The starting design was a 118-residue nanobody modelled against a response regulator from Phyllobacteriaceae, with its CDR2, CDR3 and adjoining framework lying along a helix near the target's C-terminus. All structures and outcomes here were computed rather than measured, with each verdict on binding drawn from the scoring of a predicted interface.

Target sequence, possibly one domain of the protein: MRILLLEDEFLIAMDVEQLCRDNGAREVVTVKDLDEIEQDKVAENFDAAILDVMVSGTSTLGFARRIRAQRLPFIFASGYTDMDEVFQTFPGIPVVDKPYSGGDLIEALAAAISRLRGSGRV

Starting nanobody: EVQLVESGGGLVQPGGSLTLSCAASGSISSLKLMAWYRQAPGKKRELVAGILSSDYTYYMDSVKGRFTISRDNAKNSVYLQMNSLRAEDTAVYYCAAAPEALLLPFYWGQGTLVTVSS

The predicted pose of the binder on its target:
């Protein structure tokens, strides 16, 4: 399981990386700027993603639309309480509020992975 | 080392109910993820519901509010209560498990057939 993490706060990223490794992830790649990513080939390189809603002052919602189109499992992790656009654009995508417990993050991510990895097209 | 055996499948009318059971032989103390999948004829296998060792549950959208996953650690068993059944729920249902929450299922049962006939 190779996970993409969009997070610009170093200590948060380290904690999330360790948490994912402790729960079955083999690798977590942390990115703090969307310019560092080839956004149309994410599903070729990763099995799931964890997205902060804002990274380095830039919204990740456009990126989230691209990885949804690639059928990559993902969740949002956010410190915001005003998430209307996220809920309208991404109904059914788990959102974990900061500060979150490690259990909440893993539960949301496991659910997202399970829904897409067991969901096929005819 | 872990074997999963499903039971409880059968023929039911639309709107009816069934309870599926999955009994694990061997230790399930290290199984942090258990789930139900289904496969209808000509379709890919899809998740129905999952449950973590923390008792956190999750469901595919089309079954939310109709299906309930639960487990009984004393009996090493997981259950799927299916209510308000529809023809589209006709499938072979599989019990599955993994040792960690972020892993794909390692262990699979043989399946139990559920037929919802209109």
């Amino acid at each position: 399981m190779r996970i993409l993490l969009l997070e610009d706060e170093f200590l948060i990223a380290m904690d999330v990386e360790q948490l994912c490794r402790d729960n079955g992830a083999r690798e977590v790649v942390t990115v703090k700027d969307l310019d560092e990513i080839e956004q149309d080939k994410v599903a070729e390189n990763f099995d799931a993603a964890i997205l902060d809603v804002m990274v380095s002052g830039t919204s990740t919602l456009g990126f989230a639309r691209r990885i949804r189109a690639q059928r990559l499992p993902f969740i949002f992790a956010s410190g915001y309480t005003d998430m209307d656009e996220v809920f309208q654009t991404f109904p059914g995508i788990p959102v974990v509020d900061k500060p979150y417990s490690g259990g909440d993050l893993i539960e949301a991510l496991a659910a997202a992975i399970s829904r897409l990895r067991g969901s096929g097209r005819v | 080392e872990v074997q999963l055996v499903e039971s409880g499948g059968g023929l039911v009318q639309p709107g009816g109910s069934l309870t599926l059971s999955c009994a694990a032989s061997g230790s399930i103390s290290s199984l942090k993820l258990m789930a139900w999948y289904r496969q209808a004829p000509g379709k890919k296998r899809e998740l129905v519901a999952g449950i973590l060792s923390s008792d956190y549950t999750y469901y595919m959208d089309s079954v939310k509010g109709r299906f309930t996953i639960s487990r009984d650690n004393a009996k090493n068993s997981v259950y799927l209560q299916m209510n308000s059944l529809r023809a589209e729920d006709t499938a072979v249902y599989y019990c599955a498990a993994a040792p960690e929450a972020l892993l794909l299922p390692f262990y699979w049962g043989q399946g139990t057939l559920v037929t919802v006939s209109s």

Residues were numbered sequentially along each chain, without an antibody scheme. In CDR2, L52, S54 and Y56 gathered around target E107, while Y58 and framework L47 lay farther along the helix, near target S114. Framework D61 formed a salt bridge with target R115. From CDR3, L102 reached between this helix and the one bearing target C20 and N23. Each variant was made from the running best, initially this design, and compared with it.

The first mutation, L52K, placed a lysine in CDR2 where leucine had packed against target E107 and A110. It was predicted to diminish binding sharply. The nanobody could no longer be placed reliably, which suggested that a possible charge pairing with E107 was no substitute for compact nonpolar packing.

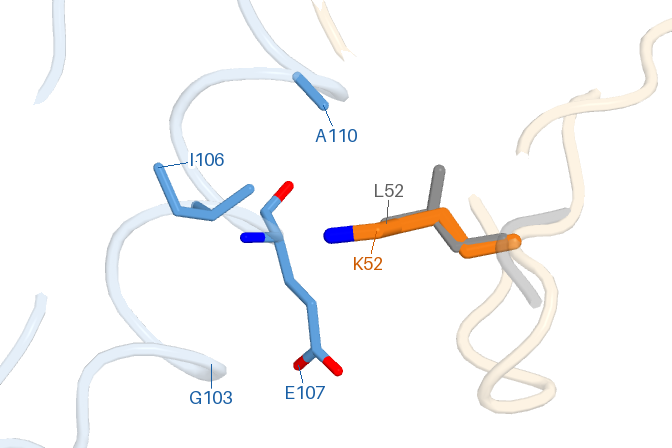
L52K is overlaid on the earlier pose near target E107 and A110, with the old side chain gray, the new one orange and target residues blue. Throughout, dashed lines are the polar contacts of just the one model drawn; the discussion ignores those that don't recur across predictions.

L52R exchanged the same leucine, again resting on target E107 and A110, for arginine. This variant was far inferior by the score, and its pose was uncertain. As with lysine, a long, charged side chain probably fitted poorly against the small methyl group of A110, and leucine stayed.

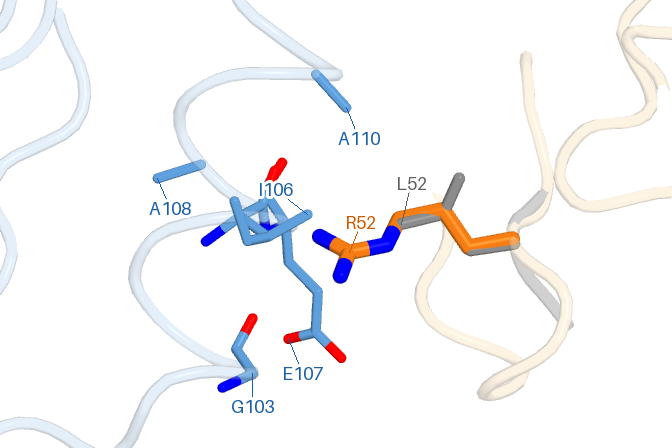
L52R is overlaid on the earlier pose beside target I106, E107 and A110.

In CDR3, L102N altered a leucine that touched target C20, N23, I106, L109 and A110 and shared a backbone hydrogen bond with N23. The calculation strongly disfavored it and yielded no dependable pose. Asparagine is close to leucine in size, so the likely cost was burying a polar amide in a largely hydrophobic pocket.

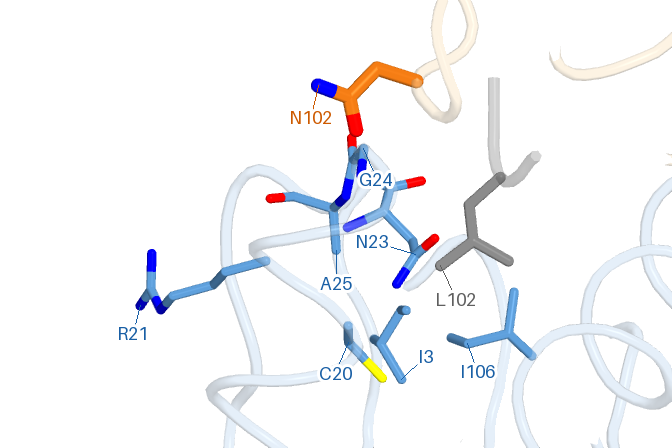
L102N is superimposed on the earlier pose among target C20, N23, A25 and I106.

L102M offered methionine in place of the leucine lodged among target C20, I106 and L109. Predicted binding was greatly diminished. No trustworthy contacts emerged, but the result implied that hydrophobicity alone was insufficient and that the pocket preferred leucine's branched shape to a flexible chain.

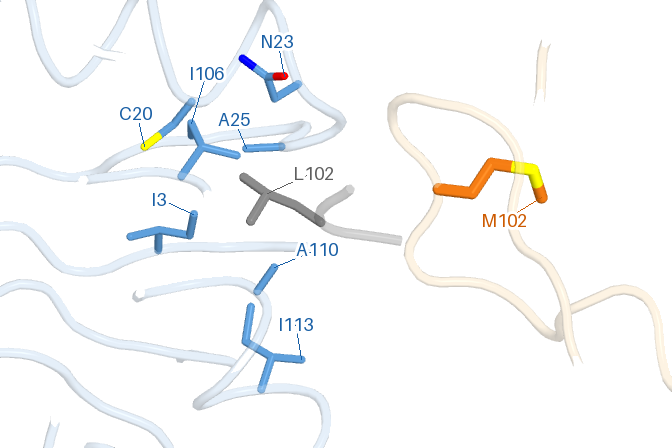
L102M is superimposed on the earlier pose with target C20, I106, A110 and I113.

L31F enlarged a CDR1 leucine that had no consistent contact with the target. The variant was inferior by the score, leaving the starting design as the running best. Its placement was uncertain, and the contacts did not explain the loss.

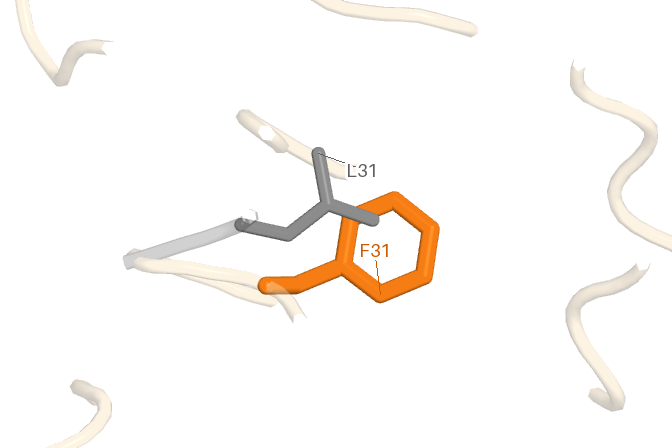
L31F is overlaid on the earlier pose, with no target residue near enough to draw.

L103V shortened the CDR3 residue that rested on G24, in a loop of the target. The mutation was predicted to boost binding and was carried forward. Valine still touched G24, while binder Y37 gained a hydrogen bond to the backbone of target S114 and binder L102 lost contact with target A110. The smaller, β-branched residue may have let the nanobody settle differently against the helix.

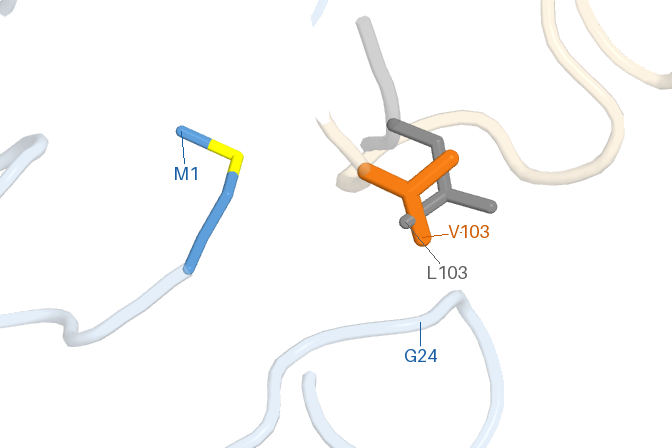
L103V is shown beside target M1 and G24.

On this background, L102H introduced an imidazole ring where leucine contacted target C20, N23, I106 and L109. It was heavily disfavored by the calculation, and no reliable arrangement of the complex was found. A flat, polar ring presumably matched neither the shape nor the chemistry of the pocket.

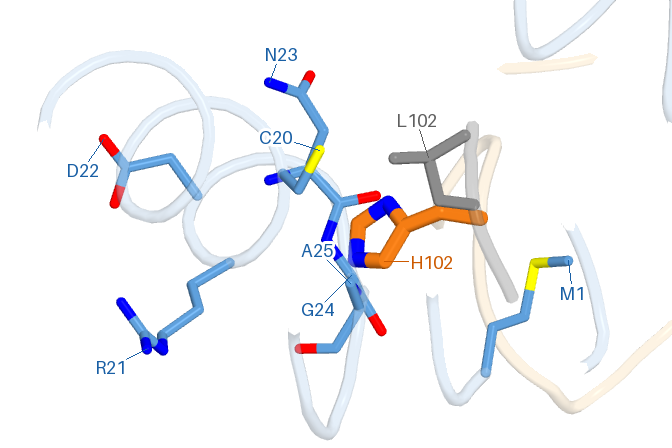
L102H is laid over the earlier pose near target M1, C20, N23 and A25.

Y58I replaced the CDR2 tyrosine that lay against target A111 and S114 and hydrogen-bonded to the latter. By the score, the variant was far inferior to the running best. Its contacts could not be assigned with confidence, but isoleucine lacks both the ring and the hydroxyl, and either loss could have mattered.

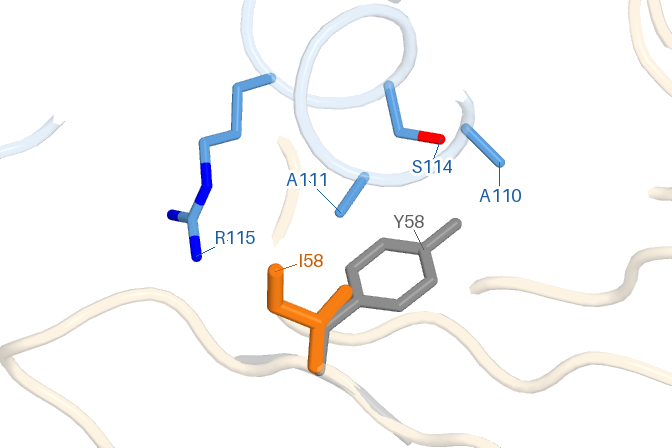
Y58I is laid over the earlier pose alongside target A111, S114 and R115.

Y56W put a larger aromatic group in CDR2 where tyrosine had leaned on target E107. It was predicted to diminish binding severely. The pose was unreliable, possibly because the bulkier indole could not be accommodated where binder L52 and S54 also met E107.

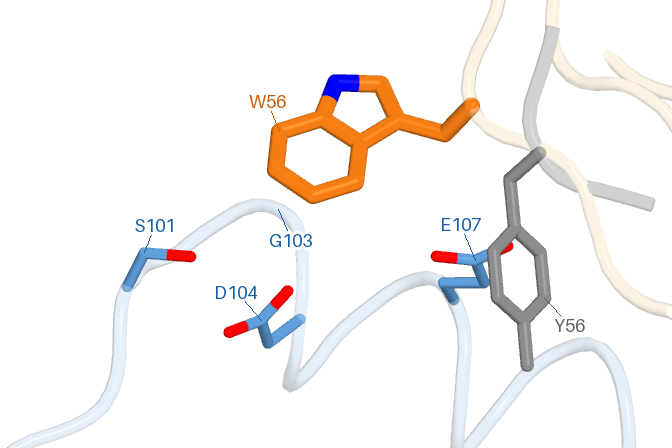
Y56W is shown with target S101, G103, D104 and E107.

L102V trimmed one carbon from the leucine that packed against target C20, N23, I106 and L109. The calculation disfavored it by a wide margin and gave no convincing placement. Valine, although nonpolar and branched, was probably too short to fill the same space.

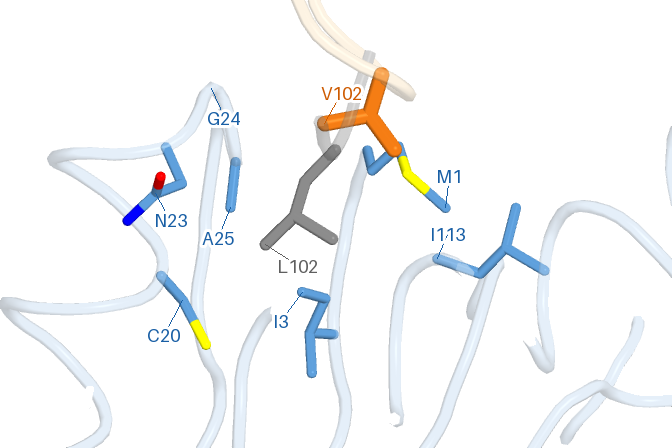
L102V is overlaid on the earlier pose among target C20, N23, A25 and I113.

F106Q substituted glutamine for a CDR3 phenylalanine that only grazed target S114 and R121. This variant was inferior by the score. Glutamine made no persistent contact, and binder Y37 lost its hydrogen bond to target S114, although binder L102 regained target A110. This reversed the shifts seen with L103V, suggesting that the ring helped to maintain that seating.

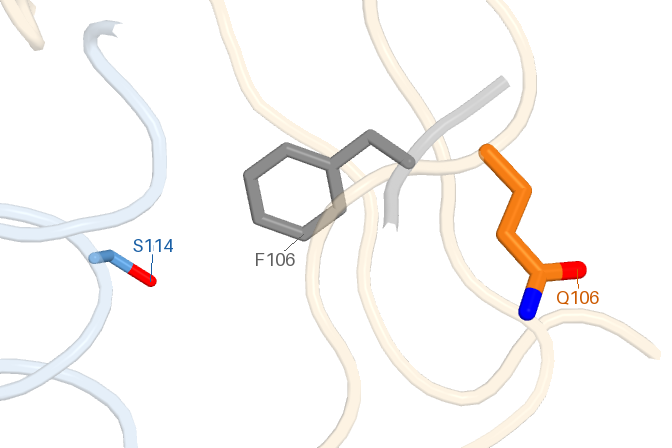
F106Q is shown next to target S114.

E100Q removed the charge from a CDR3 glutamate that touched target G24. It was predicted to diminish binding, so glutamate was retained. Glutamine packed on target N23 as well as G24, and the contacts therefore did not account for the result. The negative charge may have contributed indirectly.

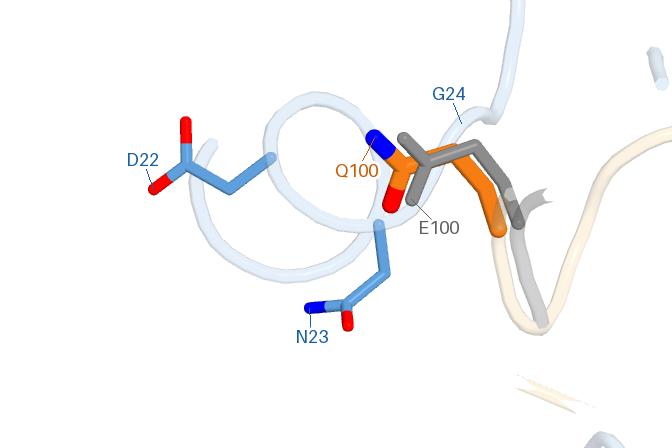
E100Q is shown with target D22, N23 and G24.

Y56I gave CDR2 an aliphatic residue in place of the tyrosine lying on target E107. The variant was strongly disfavored by the calculation, with its position on the target unresolved. Taken with Y56W, this suggested a need for tyrosine's particular ring size or its hydroxyl, which hydrophobic bulk did not supply.

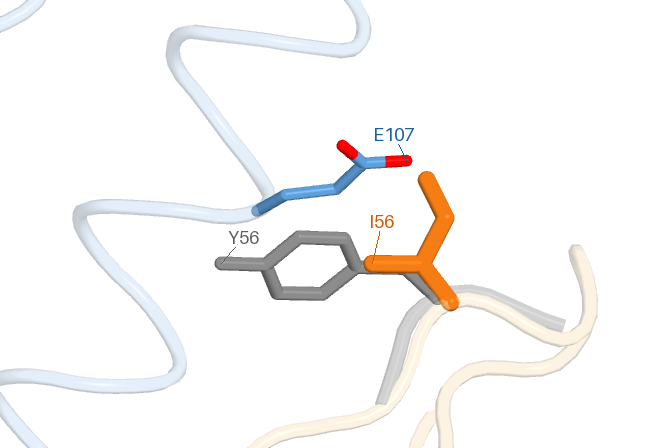
Y56I is superimposed on the earlier pose beside target E107.

A101L extended a CDR3 alanine that had only brushed target N23, I106 and A110. The variant was superior by the score and became the running best. Leucine packed on I106, and its backbone hydrogen-bonded to that of N23. Elsewhere, binder L102 gained contact with target A25, while binder L52 lost target A110. The longer side chain probably covered nonpolar surface that alanine could scarcely reach.

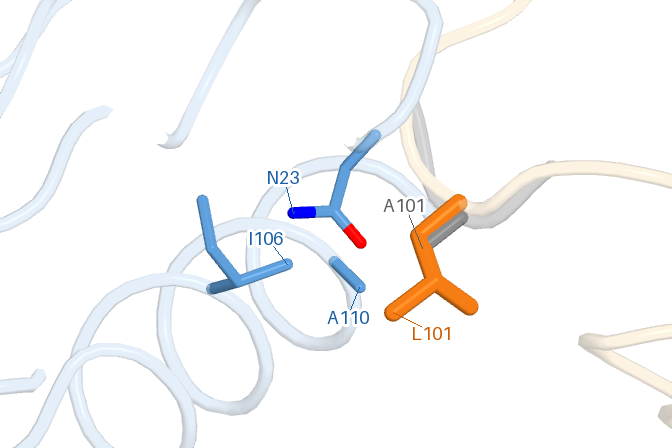
A101L is shown against target N23, I106 and A110.

P105T changed a CDR3 proline that made no sustained contact with the target. The calculation favored the mutation, and it was kept alongside L103V and A101L. Threonine itself only skimmed target R117, but binder V103 gained a backbone hydrogen bond to that arginine, binder F106 packed against it, and binder L101 reached target A110. Releasing proline's backbone constraint may have allowed these neighbors to fit more closely.

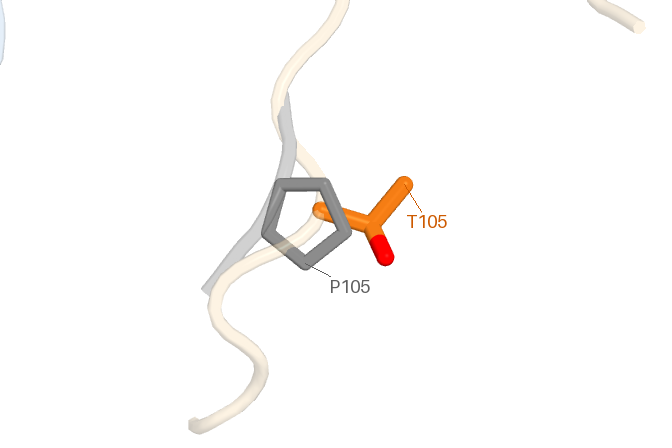
P105T is shown with no target residue close enough to be drawn.

F106W enlarged the CDR3 ring that now rested on target R117. Predicted binding was essentially unchanged, and the running best kept phenylalanine. Tryptophan packed on target S114 and R117, and binder L104 gained a backbone hydrogen bond to R117, without evident net benefit. Read with F106Q, which was tested on an earlier background, this suggested that either aromatic side chain sufficed.

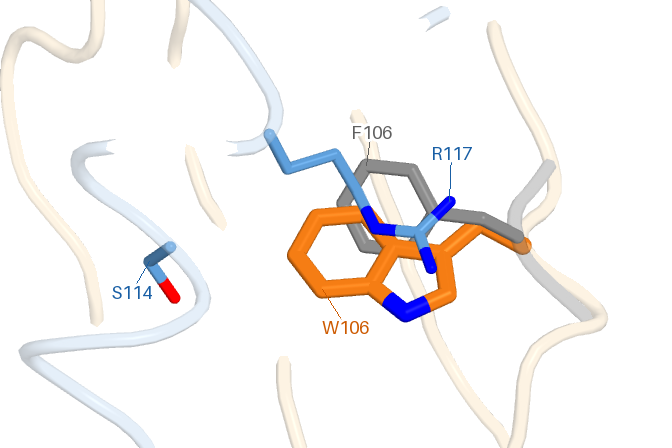
F106W is shown beside target S114 and R117.

The best design overall thus combined A101L, L103V and P105T. It was far superior to the starting design by the score, and its interface was predicted with confidence.

Final nanobody: EVQLVESGGGLVQPGGSLTLSCAASGSISSLKLMAWYRQAPGKKRELVAGILSSDYTYYMDSVKGRFTISRDNAKNSVYLQMNSLRAEDTAVYYCAAAPELLVLTFYWGQGTLVTVSS

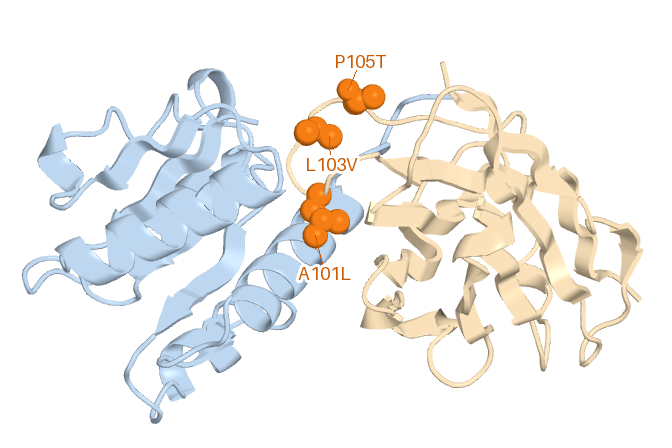
The whole final complex is shown with the target pale blue, the binder pale orange and the side chains that differ from the start as orange spheres.

For this target, the predictions favored a binder anchored by leucine at position 102. In the final model it lay among target M1, C20, N23, A25, I106 and L109, with backbone hydrogen bonds to M1 and N23. Around it, the preferred CDR3 had leucine at 101 to cover target I106 and A110, the smaller valine at 103 against target G24, threonine rather than proline at 105, and an aromatic ring at 106 against target R117. Along the helix, the calculation favored keeping binder L52 against target E107 and A110, the latter contact being present again in the final model, with binder Y56 on E107 and binder Y58 on target A111 and S114. Framework Y37, R45 and L47 extended the interface toward the target's C-terminal tail, although they were never varied.

The predictions argued most strongly against long, positively charged residues at binder position 52, the tested replacements of the tyrosines at 56 and 58, and polar or differently shaped residues at 102. They also disfavored glutamine at 100 or 106 and phenylalanine at 31. Every predicted gain came from adjusting the CDR3 residues around L102 while leaving that anchor and the CDR2 side chains in place.